Mutating a nanobody against a YlbF family regulator

The nanobody covers a mostly helical surface of a YlbF family regulator from Eubacterium cellulosolvens. This surface mixes hydrophobic and charged side chains and includes a short loop rich in aspartate. All structures and affinity changes described here are computed, with no binding measurements behind them.

Target sequence: MDEVTVKLQELINAMKKSEDYVRYRELEAKLNNDPEMRQRIDQYRQRVFDMQQADRDLFEETDYVLHEFNTLLTEQTASDFLDAEGAVCRMIQRVVDAINREVDVKIPRV

Starting nanobody: QVQLVESGGGLVQAEGSLRLSCLVSGDVLSRALAGWYRQAPGKQREFVARIFMYDNTGYADSVRGRFTISKDNSKKTLYLQMGSLQPEDTAVYYCRLGGRGSYWGQGTQVTVSS

Predicted starting complex, target first:
Amino acid sequence: MDEVTVKLQELINAMKKSEDYVRYRELEAKLNNDPEMRQRIDQYRQRVFDMQQADRDLFEETDYVLHEFNTLLTEQTASDFLDAEGAVCRMIQRVVDAINREVDVKIPRV
Amino acid sequence: QVQLVESGGGLVQAEGSLRLSCLVSGDVLSRALAGWYRQAPGKQREFVARIFMYDNTGYADSVRGRFTISKDNSKKTLYLQMGSLQPEDTAVYYCRLGGRGSYWGQGTQVTVSS
């Protein structure tokens, strides 16, 4: 196993032990005990994911979605889960961005 | 009531850079759709950039590759890093939060001299 692979595994382990990831997993487990709320969160996430594929102004469309899911988004468990998920996604993006910035070879997008 | 206050505008030469800040009152930035618009004299206000769930970003074609939107939830601040500025980028820049009753800042002037 080469040095890059060893260090990658160490990085992955550190990310999994981070406060953000541990919190995310705790909230995910709590959410799985409420299948109706989990289903509503998944519907919201899918709607937002589909909408974000457009690289343009989405403010009016997003306002309608946020209004439709208002009750869900004010629930503490759902709110905490979405915040924790966002924090983990941001951590991952930070790592990816650092690699892409600091390594000489450009990785083409297909 | 949420208030948005932009800062960081000013006069800069073409090819220069500026970073705009938008301070958001209240603890609402983390989950909000947030973005920047601009309005040049005699023109309609136009979309510049937005950031939302999973820090997913979107940009107007005219600024893609030159501008970067970001946020810092702990500082309650939305940013727009503007690079390779051209005279056509001269405008009043507004930050915006989406959600209940969309909120706008008062604007900050950016002037790019040739």

Residues are numbered sequentially along each chain, without an antibody numbering scheme. Mutations are always in the binder, and its three binding loops are called CDR1, CDR2 and CDR3. Each design is built on and compared with the current lead, initially the starting nanobody.

1. The first design changes M to P at position 53, G to I at 98 and G to Y at 99. Binder M53 packs against target Y44 and V48, G98 grazes the surface, and the G99 backbone hydrogen-bonds to target D63. Predicted affinity decreases sharply, and no reliable bound structure emerges. Proline restricts the CDR2 backbone, while the larger side chains may crowd CDR3.

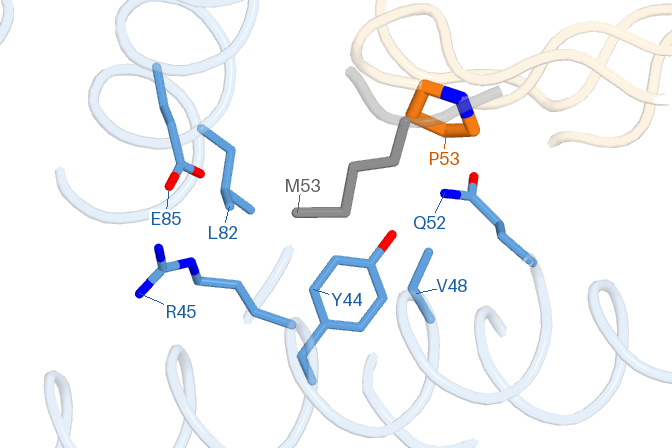
M to P at position 53, overlaid on the earlier pose near target Y44, V48 and Q52, with the old side chain gray, the new one orange and target residues blue. These views use one predicted model apiece and draw its polar contacts as dashes; the description keeps to bonds found in a majority of the models.

2. Next come Y to L at position 54, N to L at 56 and R to G at 100. The tyrosine hydrogen-bonds to target R45 and E85, the asparagine rests on target Q52, and the arginine hydrogen-bonds to target N70. The result is a large decrease in predicted affinity, with no dependable pose. None of the replacement side chains can hydrogen-bond, a plausible cause.

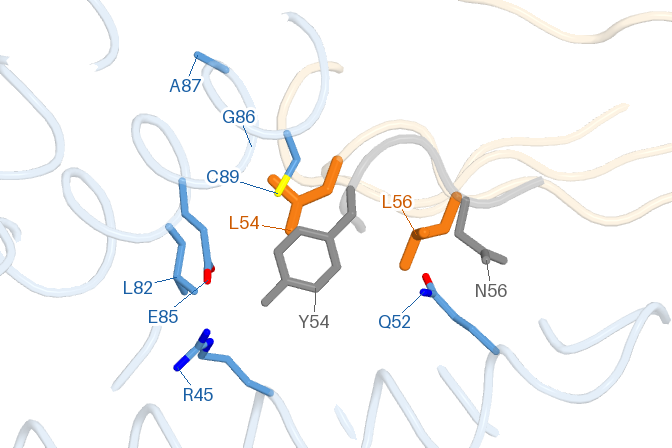
Y to L at 54 and N to L at 56, overlaid on the earlier pose near target R45, Q52 and E85.

3. This design combines F to L at position 52, D to N at 55 and S to T at 102. The original residues respectively pack on target V48, Q52 and T62, lie against target R90, and hydrogen-bond to target D63. Conservative as the mutations look, predicted affinity decreases steeply and the pose becomes uncertain. Losing an aromatic face, or a negative charge beside R90, could be responsible.

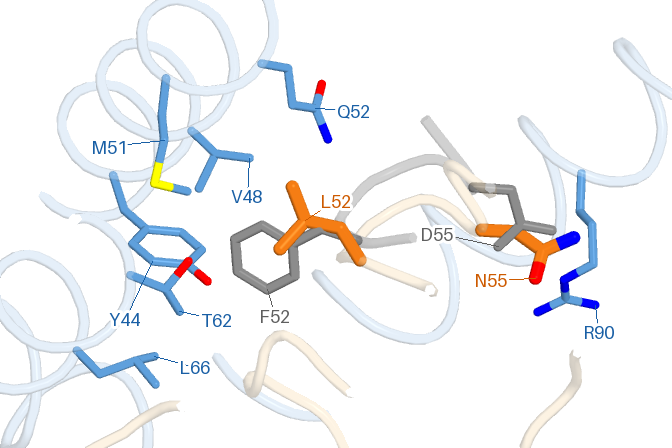
F to L at 52 and D to N at 55, with target V48, Q52, T62 and R90.

4. F to L at position 52 now accompanies M to Q at 53 and N to Q at 56. These CDR2 residues together cover target Y44, V48, Q52 and T62. Predicted affinity decreases greatly, and the binder has no convincing placement. A smaller residue at 52 and a polar one at 53 probably cover the hydrophobic V48 less well.

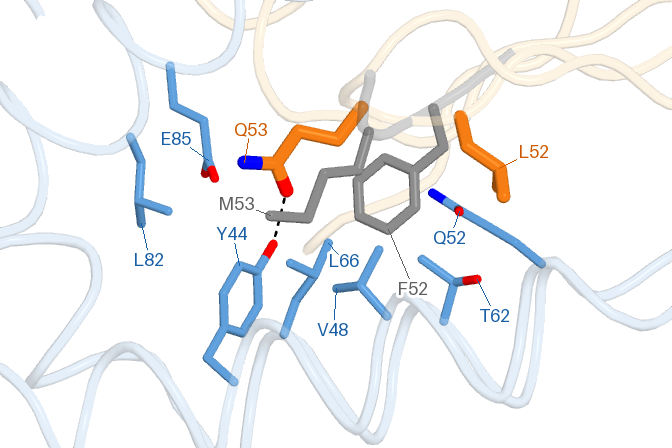
M to Q at 53 and F to L at 52, with target Y44, V48 and Q52.

5. The mutations are G to M at position 35, Y to R at 54 and D to S at 55. The glycine just reaches target F59, the tyrosine packs on target E85 and C89, and the aspartate meets target R90. A large decrease in predicted affinity follows, without a trustworthy complex. CDR2 becomes more positive near target R45 and R90, which may repel it.

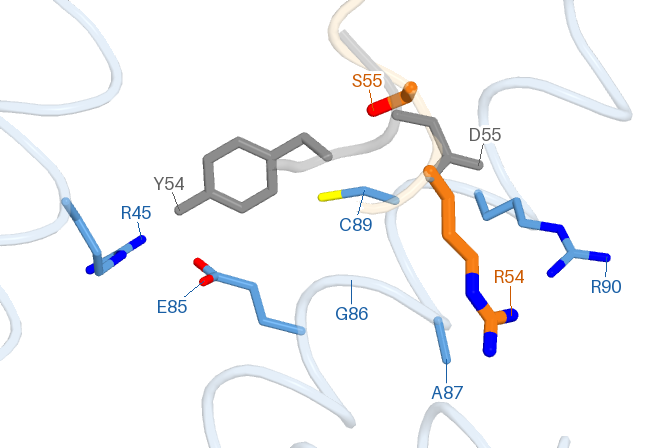
Y to R at 54 and D to S at 55, overlaid on the earlier pose near target R45, E85 and R90.

6. Three side chains shrink: R to S at position 31, M to A at 53 and N to S at 56. Binder R31 forms a salt bridge with target D83, while the other two touch the patch around target V48 and Q52. Predicted affinity decreases markedly, leaving the pose unresolved. The short replacements presumably give up both charge pairing and packing.

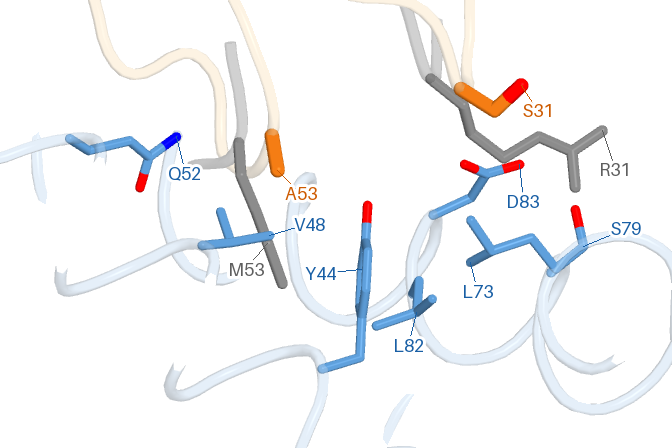
M to A at 53 and R to S at 31, with target Y44, V48, S79 and D83.

7. Here the changes are R to A at position 50, D to I at 55 and R to Q at 96. Binder R50 hydrogen-bonds to the backbone of target Q52 and A54, binder D55 packs on target R90, and binder R96 on target F59. There is a steep decrease in predicted affinity and no settled pose. Removing two arginines may weaken attraction to this acidic region.

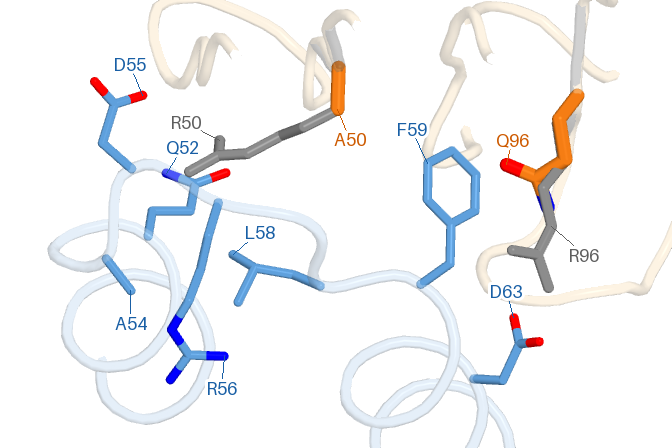
R to A at 50 and R to Q at 96, overlaid on the earlier pose near target Q52, A54 and F59.

8. This design carries R to K at position 31, G to N at 35 and G to S at 98. The arginine bonds to target S79 and D83, and both glycines lightly touch target F59. Predicted affinity decreases by a wide margin, with no credible pose. Lysine keeps the charge but lacks arginine's hydrogen-bonding geometry, and position 35 may have little room. The contacts cannot single out a cause.

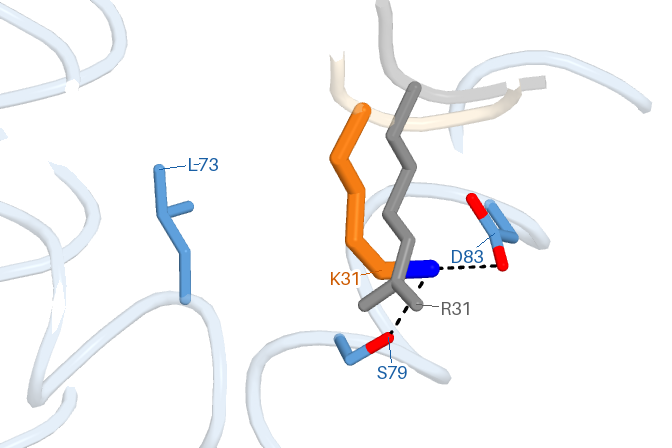
R to K at 31, with target L73, S79 and D83.

9. Y to E at position 54 joins G to P at 99 and R to L at 100. The old residues hydrogen-bond to the target at R45 and E85, at D63, and at N70, respectively. The decrease in predicted affinity is large, and no firm pose is found. Glutamate would bring like charge near target E85, and proline may distort CDR3.

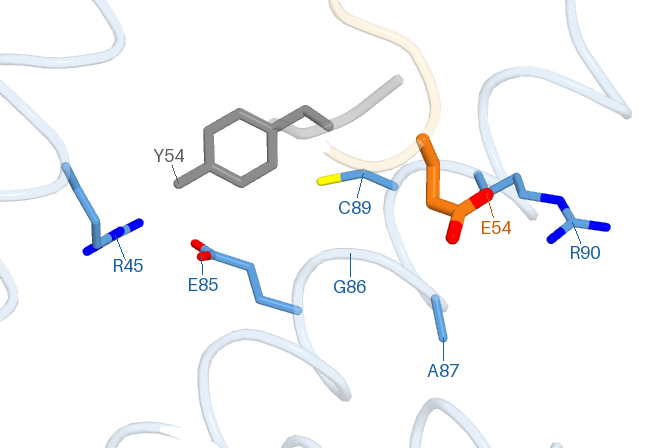
Y to E at 54, overlaid on the earlier pose near target R45, E85 and C89.

10. F to L at position 52 is paired with N to E at 56 and R to L at 96. The first two residues share target Q52, and the arginine lies against target F59. Predicted affinity again decreases sharply, with the binder's placement in doubt. Besides losing a ring, the binder grows more negative, which may suit this acidic surface poorly.

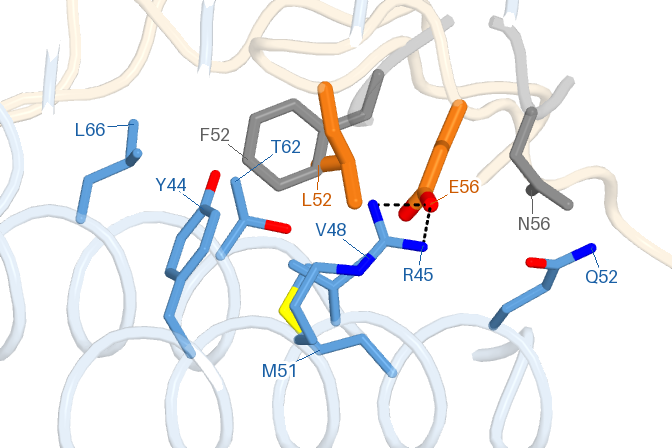
F to L at 52 and N to E at 56, with target V48, Q52 and T62.

11. The next mutations are L to W at position 33, R to S at 50 and R to V at 96. The leucine packs on target F59 and T62, R50 bonds to the target backbone, and R96 also meets F59. Predicted affinity decreases heavily, and the complex cannot be modelled reliably. Tryptophan may be too bulky, though the lost arginines offer another explanation.

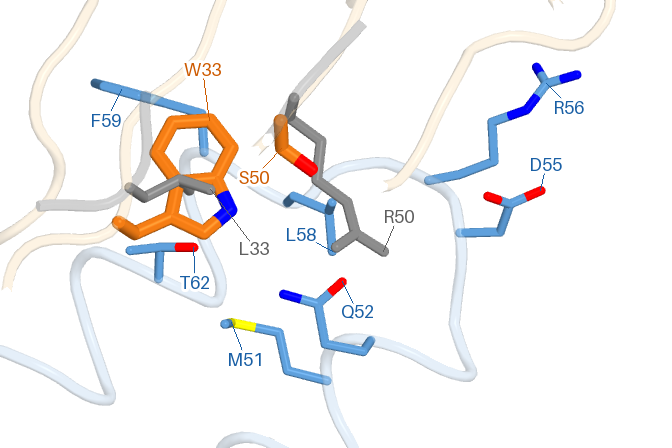
L to W at 33 and R to S at 50, with target Q52, F59 and T62.

12. This design makes D to L at position 55, G to Y at 98 and G to N at 99. The aspartate packs on target R90, and the glycines lie by target D63. A large decrease in predicted affinity results, with no clear pose. Tyrosine may not fit at 98, and leucine cannot complement the charge of R90.

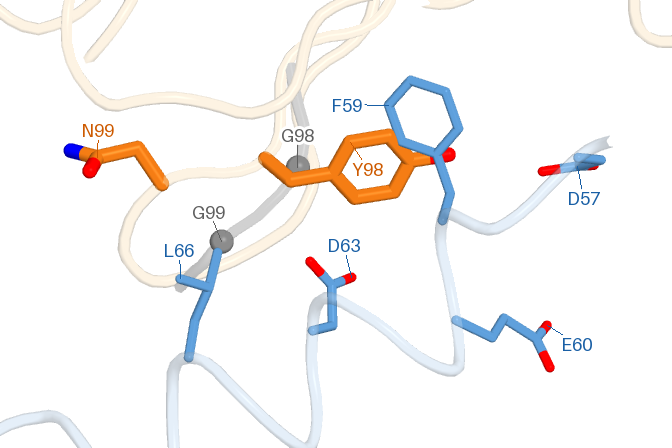
G to Y at 98 and G to N at 99, overlaid on the earlier pose near target F59, D63 and L66.

13. The changes are S to N at position 30, L to F at 33 and G to T at 99. The serine grazes target D83, the leucine packs on target F59 and T62, and the glycine backbone bonds to target D63. Predicted affinity increases, and this becomes the current lead, carrying all three mutations forward. Binder N30 hydrogen-bonds to target D83 and R90, and F33 extends its packing to target L58. Binder T99 loses the D63 bond and only brushes target L66. Packing on F59 passes from binder Y37 to S102. The longer reach at 30 and 33 may outweigh the lost bond, although no mutation is tested alone.

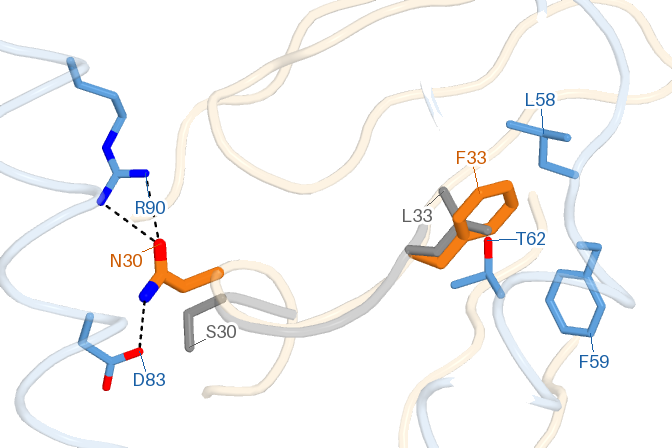
L to F at 33 and S to N at 30, with target L58, F59, T62, D83 and R90.

14. The new lead receives F to L at position 33, M to W at 53 and G to S at 98. Binder F33 covers target L58, F59 and T62, M53 packs on target Y44, R45 and V48, and G98 skims target F59 and L66. Predicted affinity increases greatly, making this the current lead. The restored L33 keeps all of phenylalanine's partners, so the ring appears dispensable. Binder W53 packs on target V48 and T62, its backbone bonding to target R90, and S98 hydrogen-bonds to target D63. Binder N30 trades its earlier hydrogen bonds for packing and a backbone bond to R90, and Y37 regains F59. Broader hydrophobic cover and the added D63 bond plausibly help. However, S98 also appears in design 8, so it does not ensure a gain.

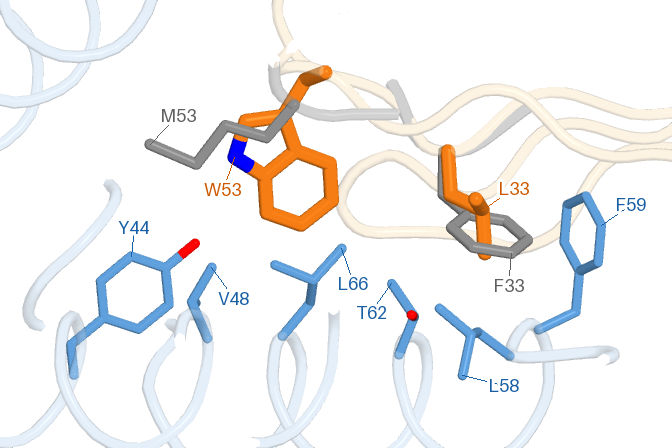
M to W at 53 and F to L at 33, with the old binder overlaid on the new pose near target V48, L58, F59 and T62.

15. This design tests Y to H at position 54, T to S at 99 and R to K at 100. Binder Y54 now packs on target V48, Q52, G86 and C89 and hydrogen-bonds to target E85. The threonine brushes target L66, and the arginine bonds to target N70. Predicted affinity decreases sharply, so the lead stands. Binder H54 retains only C89, S99 still grazes L66, and K100 makes no stable contact. Binder N30 lets go of target R90, and binder K71 sits near that like charge. Shorter reach at 54 and the lost N70 bond are likely contributors.

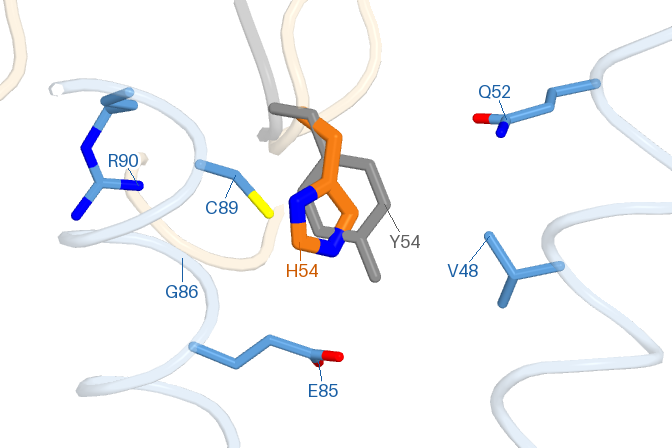
Y to H at 54, with target V48, Q52, E85 and C89.

16. CDR3 takes R to E at position 96, S to R at 98 and R to N at 100. Binder R96 packs on target F59 and forms a salt bridge with target D63, S98 also bonds to D63, and R100 to target N70. Predicted affinity decreases greatly, and no reliable pose remains. Glutamate probably repels D63, while arginine may be too large for position 98.

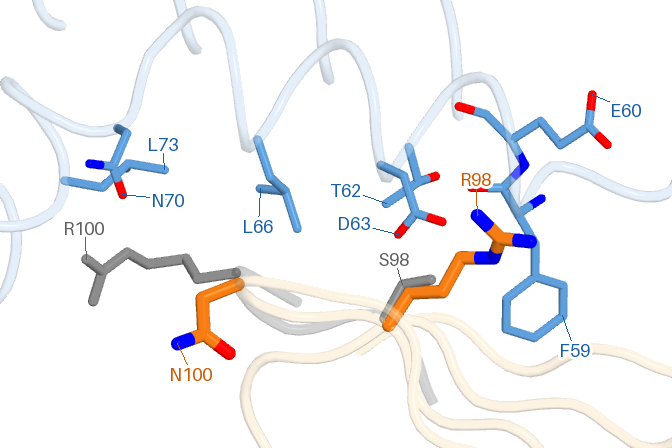
S to R at 98 and R to N at 100, overlaid on the earlier pose near target D63, L66 and N70.

17. The mutations are F to L at position 52, Y to F at 54 and Y to P at 59. Binder F52 packs on target V48, M51 and Q52, Y54 bonds to target E85, and Y59 lightly touches target D55. Predicted affinity shows a large decrease, with the pose undetermined. Phenylalanine lacks the hydroxyl that suits E85, but reduced packing at 52 or backbone strain from proline could matter as much.

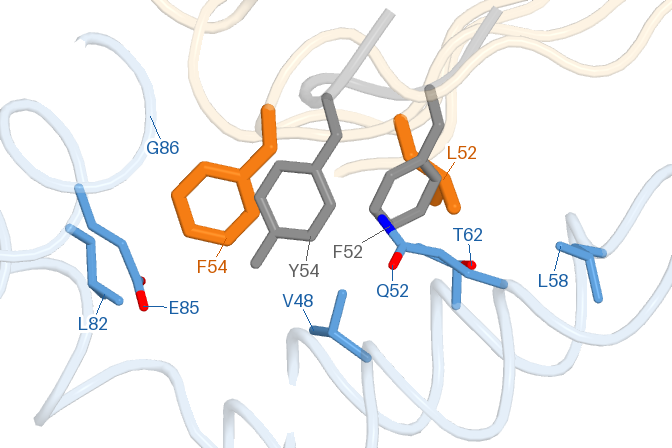
Y to F at 54 and F to L at 52, with target V48, Q52 and E85.

Design 14 is the best overall, with a confidently modelled interface and much higher predicted affinity than the start. It carries S to N at position 30, M to W at 53, G to S at 98 and G to T at 99.

Final nanobody: QVQLVESGGGLVQAEGSLRLSCLVSGDVLNRALAGWYRQAPGKQREFVARIFWYDNTGYADSVRGRFTISKDNSKKTLYLQMGSLQPEDTAVYYCRLSTRGSYWGQGTQVTVSS

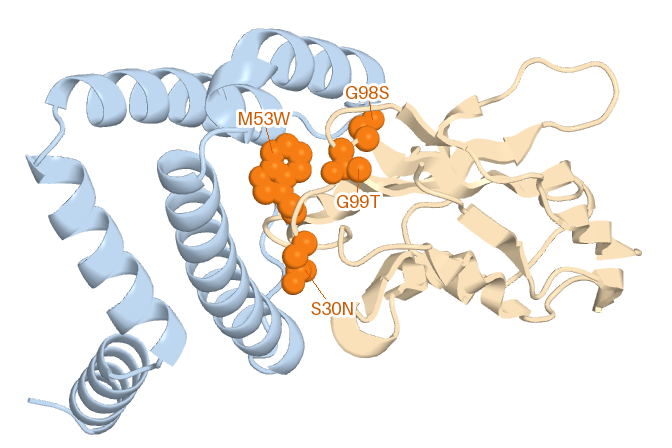
The final complex, with the target pale blue, the binder pale orange and the side chains that differ from the start as orange spheres.

The predictions favor aromatic residues in CDR2: binder F52, W53 and Y54 surround target V48, and the tyrosine also bonds to target E85. Target L58 and F59 suit a moderately sized hydrophobic residue at binder position 33, with framework Y37 and F47 covering the adjoining loop.

Around this packing, the models favor complementary polar groups. Binder R31, R64 and R96 pair with target D83, D55 and D63, respectively, while binder R50 bonds to the target backbone and R100 to target N70. Small hydroxyl side chains at binder positions 98 and 102 also serve D63, and binder N30 and D55 lie against target R90.

The predictions argue against smaller side chains at 52 to 54, bulk at 98, proline at the interface, and removing the contacting arginines or the aspartate at binder position 55. Because every mutation comes with others, these preferences remain inferences from combinations.